# A helical minibinder against a bacterial DUF2283 protein

The starting design was a 78-residue minibinder that laid its first and third helices across a largely hydrophobic surface of the target, a bacterial DUF2283 domain-containing protein.

Target sequence: MRAKYYQEDDLLVIELVKKAYVEAEKIGSFIVHYDKNKQPVLVEILNASKLLKETSKALPTNLRQSIFSAT

Starting binder: GEEEEEEEEKEELKKARTLLKVFSKIFFLAAKEAGPDEEEAREAIEKIAKKAGDNPEAIYEAAKGILLAILLLLAANQ

Structure prediction before any mutation:
Amino acid sequence: MRAKYYQEDDLLVIELVKKAYVEAEKIGSFIVHYDKNKQPVLVEILNASKLLKETSKALPTNLRQSIFSAT
Amino acid sequence: GEEEEEEEEKEELKKARTLLKVFSKIFFLAAKEAGPDEEEAREAIEKIAKKAGDNPEAIYEAAKGILLAILLLLAANQ
Repeated sequence: MRAKYYQEDDLLVIELVKKAYVEAEKIGSFIVHYDKNKQPVLVEILNASKLLKETSKALPTNLRQSIFSAT
Repeated sequence: GEEEEEEEEKEELKKARTLLKVFSKIFFLAAKEAGPDEEEAREAIEKIAKKAGDNPEAIYEAAKGILLAILLLLAANQ
């Protein structure tokens, strides 16, 4: 799994698996790409800098604890 | 009329739930490399989903929170 940020477009791309994708679904500021078996393989996050600034204050406590426990 | 409004609300709810499901799957995949117990990660996701209920806006916000958690987890492991 790889994440790459494209600053010029303010676009964050998360590649779940290196696999061809044939279908896309846009949900709000997210574009989910699926393979031929309807499995998600790549996600594009539009306006990523704004989204991350707004979300960073609202990290759910349960997920925060899970992450910090692993580290 | 009202039937069209109800279908739009159901479609919006369905899209929000799809996003939550996708981001939950991404979190589980990232968590496998980090070493958190899969059951612990599932419980955390379930609590977030339960708190959001059937409100599409709240579900969408929950999905964004999971995305942030994914990114923090990836950064912590790399």

Binder helix 1 followed the target's strands and loops, with L19 against target I27 and F30, and I26 against target M1 and L16. Helix 3 set L67 against target F30 and I45 and also reached the target's helical region, where helix 2 contributed I48 against target L63.

All structures and effects described here were computed, and none was confirmed by experiment. Each mutant of the binder was built on the baseline, meaning the best design up to that point, and compared with it.

## The target's helices and the I27/F30 patch

The combination A16N, P36I, G65I and L72E was predicted to be helpful. Binder L72 had rested on target L59, whereas E72 formed a salt bridge with target R64. I65 now covered target L59, which the glycine had only grazed. N16 brushed target I27, and I36 had no consistent partner. Adding a charge pair while keeping L59 covered may explain the gain, though no mutation was tested alone. All four entered the baseline.

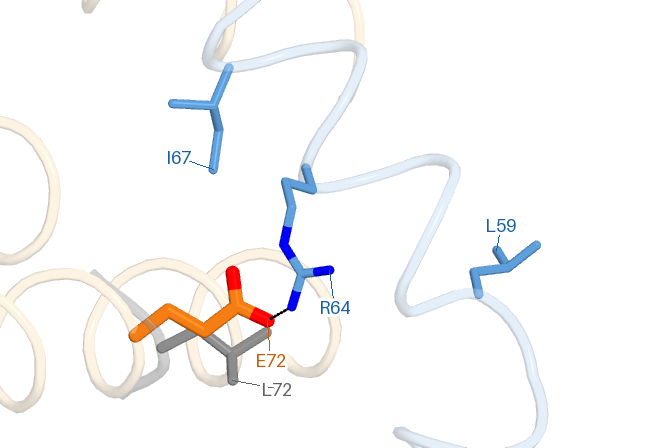
L72E is shown with the old side chain in gray, the new one in orange, and target L59, R64 and I67 in blue. Only one of the repeated predictions is pictured each time, with dashes for its possible hydrogen bonds; the description keeps to bonds found in a majority of the models.

L19W with E40Y was expected to reduce affinity sharply. Binder L19 had sat against target I27 and F30, and E40 against target A70. The mutant could not be placed reliably, so there were no new contacts to interpret. Tryptophan may have been too bulky for the leucine's site, but E40Y could also have been responsible. Neither was kept.

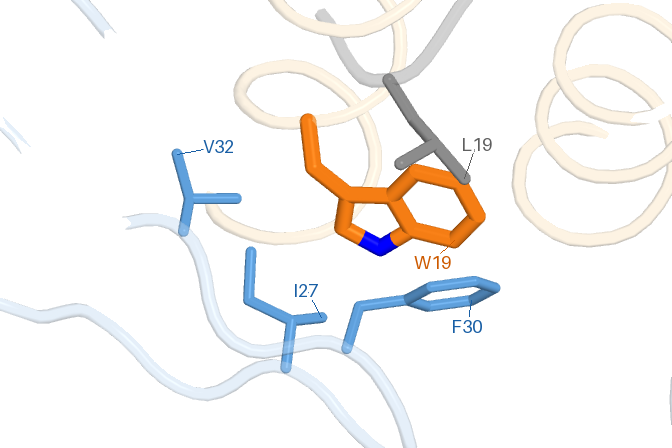
L19W is shown beside target I27, F30 and V32.

E40K and L68V together were predicted to be harmless but no improvement, leaving the baseline unchanged. Valine preserved the leucine's contact with target T55. K40 let go of target A70, and binder K25 no longer leaned on target P40, which suggests that neither contact was essential.

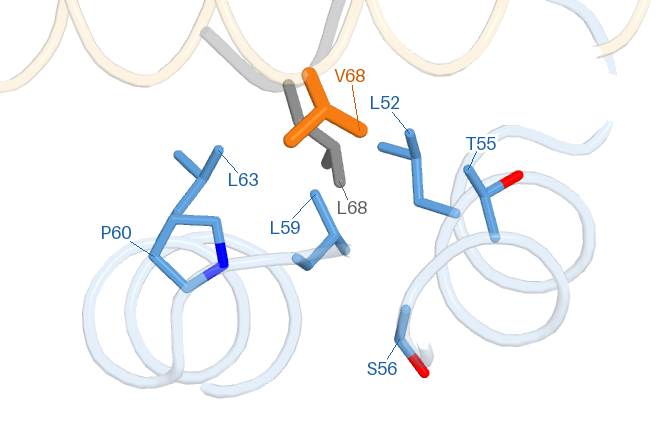
L68V is shown among target L52, T55, S56 and L59.

A mutant carrying L19Y, L29M, E40Y and A44W was predicted to be very harmful and was dropped. In the baseline, L19 had met target I27 and F30, L29 target M1, and E40 target A70, while A44 just reached target I67. No trustworthy arrangement emerged for the mutant. Crowding by the new rings is plausible, but both aromatic replacements of L19 came with E40Y, so their effects could not be separated.

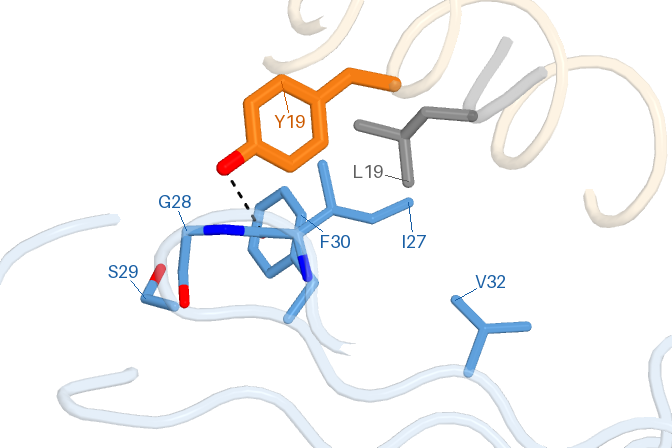
L19Y is shown with target I27, G28, S29, F30 and V32.

## Helix 3, from target F30 to I67 and F68

Pairing A69L with L73A was expected to enhance affinity. Binder A69 had only skimmed target I67, and L73 had done little more with target F68. Afterwards L69 pressed against both, and the smaller A73 settled onto F68. Binder I36 also gained both residues as partners, and A44 gained target I67. Moving the bulk back one helical turn apparently let this hydrophobic pair nestle closer to the binder. Both mutations were carried forward.

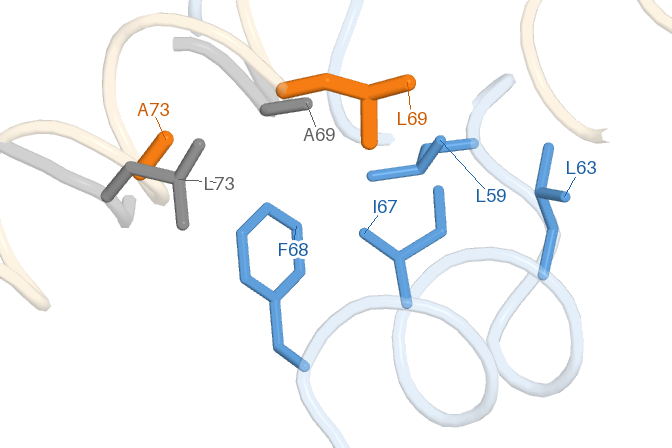
A69L and L73A are shown with target L59, L63, I67 and F68.

E40R plus L67F was predicted to be harmful and was not adopted. Binder L67 had contacted target F30, I45 and L52, and phenylalanine added target L12, I14 and L51. Binder F27 also gained target I67, while R40 kept a faint contact with target S66 and lost one with I67. These contacts do not explain the decline: touching more residues did not mean a better predicted fit.

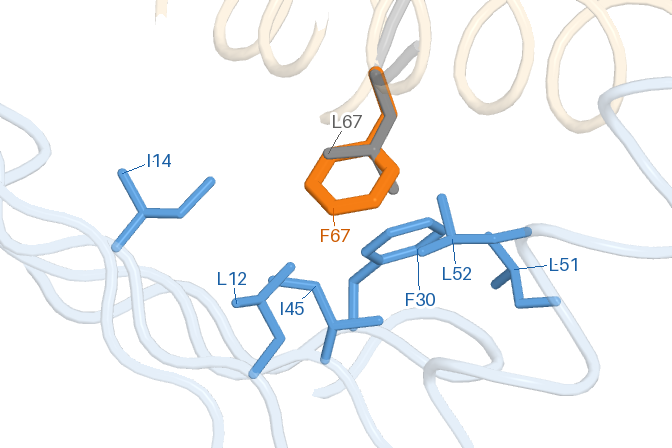
L67F is shown among target L12, I14, F30, I45, L51 and L52.

Together, K15L, E33T, L69S and A73T were expected to reduce affinity, so the baseline stood. L15 reached target E25 as well as I27, and T33 lost a marginal contact with target M1. S69 and T73 disengaged from the target's I67/F68 patch, as did binder I36 and A44. Small polar side chains cover nonpolar surfaces poorly, making the loss of this patch the likeliest cause.

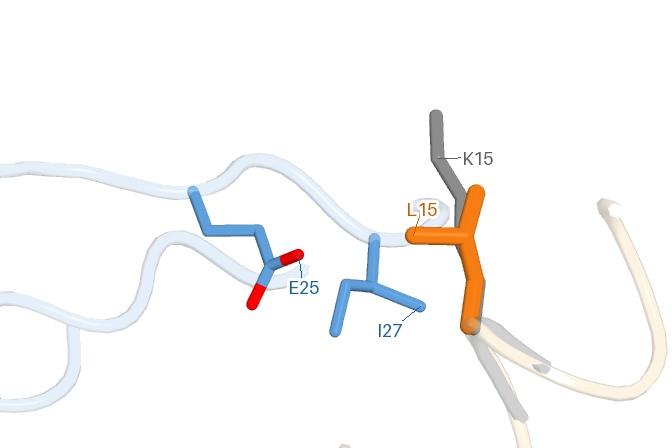
K15L is shown near target E25 and I27, with the old binder superimposed on the new pose.

## The target's N-terminus and strands

The prediction for I26E with L67H was that it would be severely harmful. Binder I26 had lain against target M1 and L16, and L67 against target F30, I45 and L52. The mutant had no dependable modelled position and was discarded. Either change could have carried a cost, since burying a carboxylate or a polar ring strips away water without necessarily supplying new hydrogen bonds.

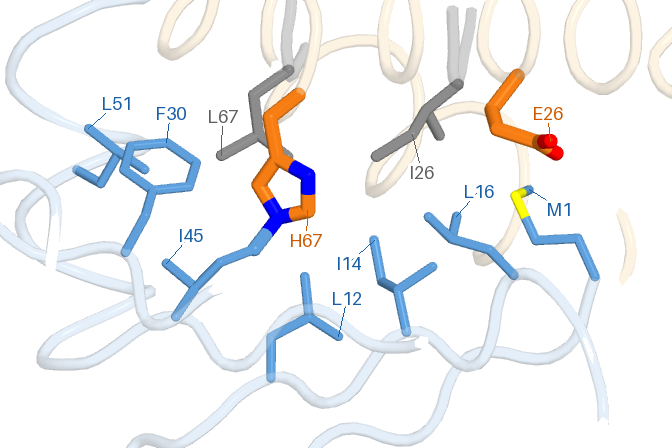
L67H and I26E are shown with target M1, L16, F30 and I45.

A73E and L74F were expected to reduce affinity greatly and were not retained. F74 kept target M1 and added A3, but E73 lost the alanine's contact with target F68. Binder E72 also stopped packing against target R64 and F68, and I36 left target I67. A charge beside the target's hydrophobic pair probably unsettled that region, although F74 may have contributed.

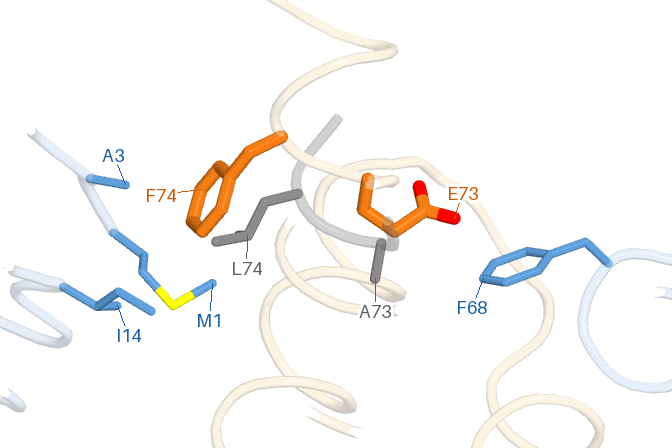
L74F and A73E are shown with target M1, A3, I14 and F68.

F27L combined with Y60H was predicted to be strongly harmful and was set aside. Binder Y60 had lain over target G28 and F30 and hydrogen-bonded to the backbone of target S29. Histidine retained only F30, perhaps because it could not match the reach of the tyrosine hydroxyl. L27 also lost the phenylalanine's light contacts with target I67 and F68. New packing and a hydrogen bond between binder E33 and target M1 did not compensate.

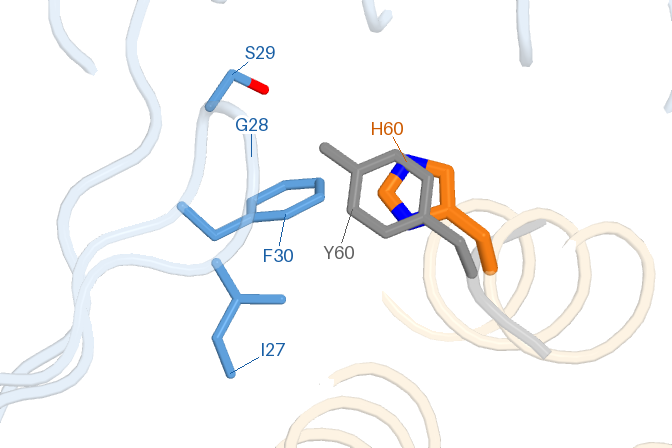
Y60H is shown beside target I27, G28, S29 and F30.

N16K, A30V, E40D and L74Y were expected to leave affinity about the same. Y74 extended from target M1 to R2 and A3, hydrogen-bonding to the A3 backbone. K16 sat more firmly on target I27, V30 stayed on target M1, and D40 remained peripheral. Binder I26 gained target I14, while L29 lost target M1. This edge seemed to tolerate larger residues without rewarding them, and the baseline was kept.

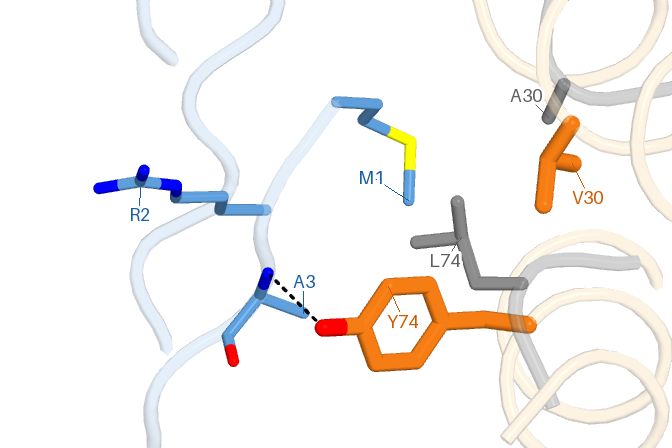
L74Y and A30V are shown with target M1, R2 and A3.

## The central face around target F30 and T55

F23M with L68V was predicted to be helpful and became the new baseline. Binder F23 had touched target F30 and V43, whereas M23 kept F30 and binder I26 picked up V43. L68, which by then contacted target L52, T55, S56 and L59, gave way to a valine touching only T55. The contacts alone do not account for the gain, though slimmer side chains may have let the helices seat more comfortably. L68V had earlier been part of a neutral pair, which hints at F23M, but the background differed.

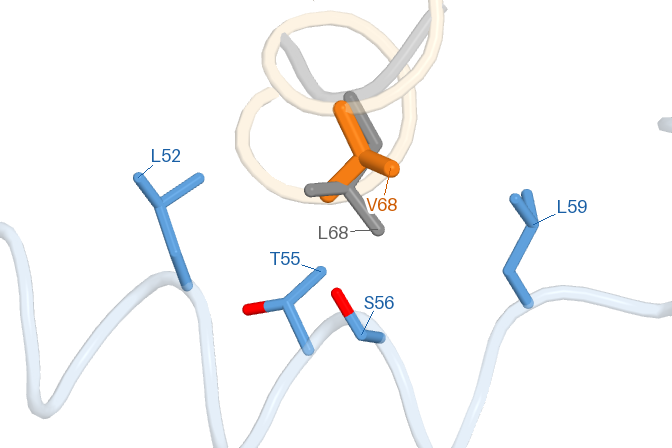
L68V is shown with target L52, T55, S56 and L59.

Introducing L67S and L69K was expected to reduce affinity. S67 held on to target F30 but lost I45 and L52, and K69 gave up the leucine's contacts with target L59 and I67. Gains elsewhere, including a salt bridge from binder K64 to target E54, apparently could not replace the nonpolar surface buried by two leucines. Both leucines stayed in the baseline.

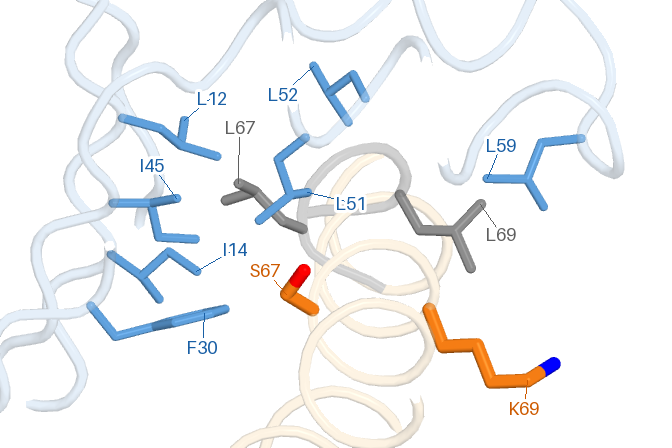
L67S and L69K are shown with target F30, I45, L52 and L59.

K64R plus L67K was predicted to be highly harmful and was rejected. R64 retained target F30 but lost L51 and T55, while K67 reached target F30 and I45 but not L52. Helix 1 contacts shifted too: despite some gains, binder V22 left target V32, A30 left target M1, and K25 lost its hydrogen bond to target Q39. A positive charge in the hydrophobic site around binder position 67 is a likely cause, though it was not isolated.

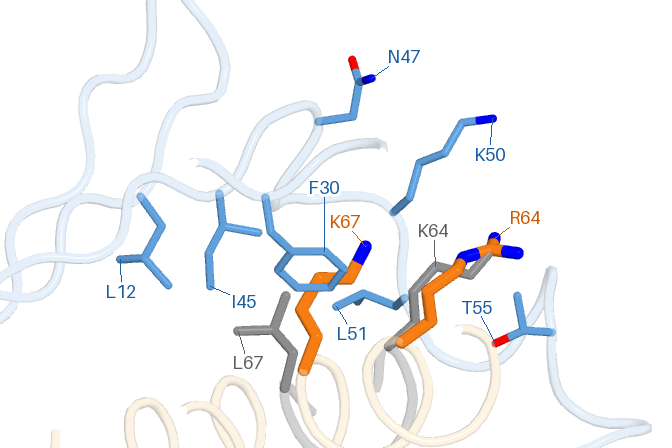
L67K and K64R are shown with target F30, I45, L51 and T55.

## The central face and its flanks

For L19A, L67F, E72Y and L74A, a large reduction in affinity was expected, and the baseline held. The complex was too uncertain to read contacts from. The alanines shortened side chains that had covered target I27 and F30 (from L19) and target M1 (from L74). Tyrosine removed the charge that had paired with target R64, and L67F had already appeared in an unfavorable mutant. Any of these could have mattered.

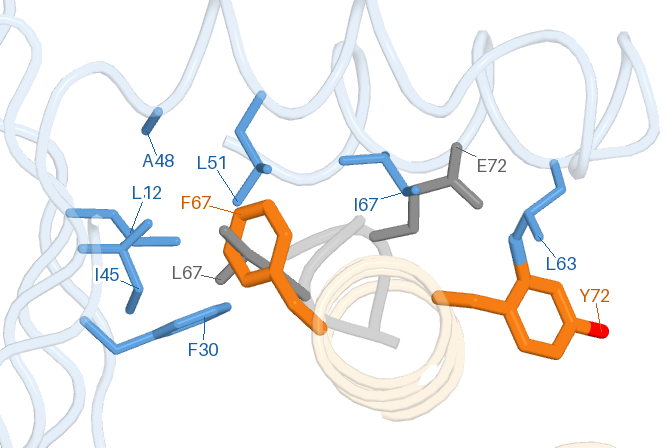
L67F and E72Y are shown with target F30, I45, L63 and I67.

The set I26M, K64S, E72W and A73F was predicted to be harmful and was not kept. M26 exchanged target M1 for I14 while retaining L16 and V43, and F73 made fuller contact with target F68. However, S64 lost target F30 and L51, and W72 only grazed target R64 and F68, with no salt bridge. Those losses plausibly outweighed the added aromatic packing.

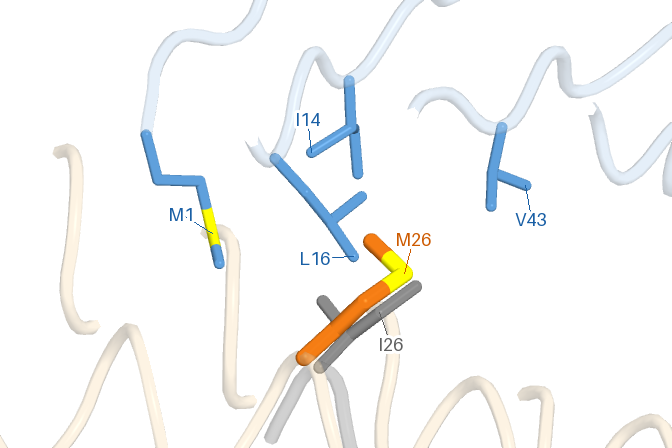
I26M is shown among target M1, I14, L16 and V43.

K64V with I65N was expected to reduce affinity, so neither joined the baseline. V64 kept target F30 and L51 but lost T55. Binder I65 had by then only light contact with target T55 and L59, whereas N65 hydrogen-bonded to target T55, S56 and the K57 backbone. Binder V68 also gained target L59. The contacts give no clear reason for the decline, although interface hydrogen bonds often merely replace bonds to water, and valine is less comfortable in a helix than lysine.

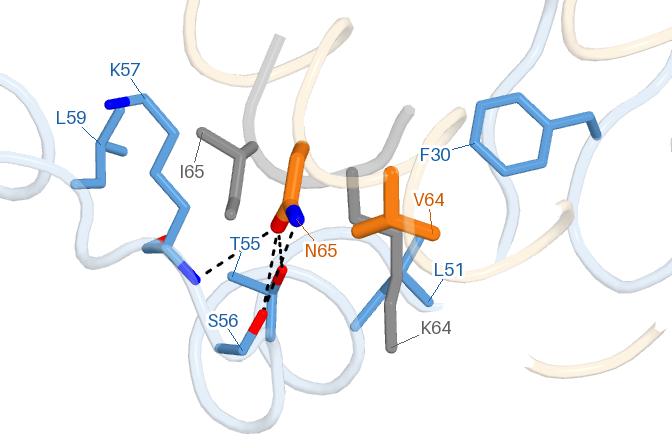
K64V and I65N are shown with target F30, L51, T55, S56 and K57.

## The interface as a whole

The best design carried A16N, F23M, P36I, G65I, L68V, A69L, L72E and L73A. Its interface was modelled with confidence and predicted to be far better than the starting one.

Final binder: GEEEEEEEEKEELKKNRTLLKVMSKIFFLAAKEAGIDEEEAREAIEKIAKKAGDNPEAIYEAAKIILVLILEALAANQ

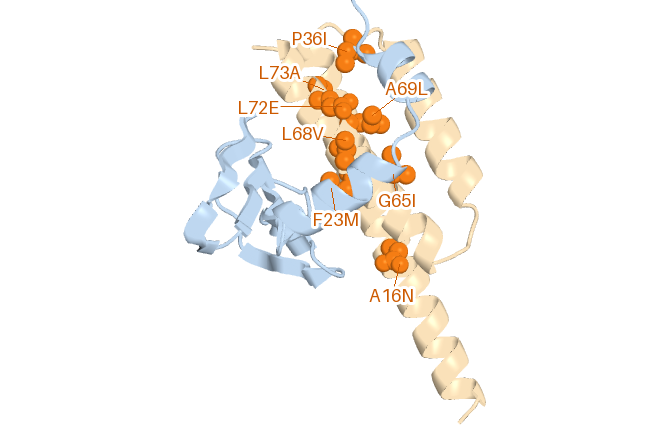
The final complex is shown with the target in pale blue, the binder in pale orange, and side chains that differ from the start as orange spheres.

Because mutations always came in groups, preferences at single positions remain inferences. Over the target's strands, the predictions favored medium-sized nonpolar binder residues: L19 on target I27 and F30, M23 on target F30, I26 on target M1, L16 and V43, and L67 among target F30, I45 and L52. Around target I67 and F68, they favored a hydrophobic cover from binder I36, A44 and L69, with a small alanine at 73. The favored polar residues each had a specific partner: binder E72 paired with target R64, Y60 bonded to the target's S29 backbone, and the long chain of K64 lay across target F30, L51 and T55.

The predictions disfavored mutants that put polar or charged residues at binder positions 26, 67, 69 or 73, aromatic rings at 19 or 67, or replacements at Y60, K64 or E72. Overall, they favored nonpolar side chains sized to their sites over simply adding bulk or contacts.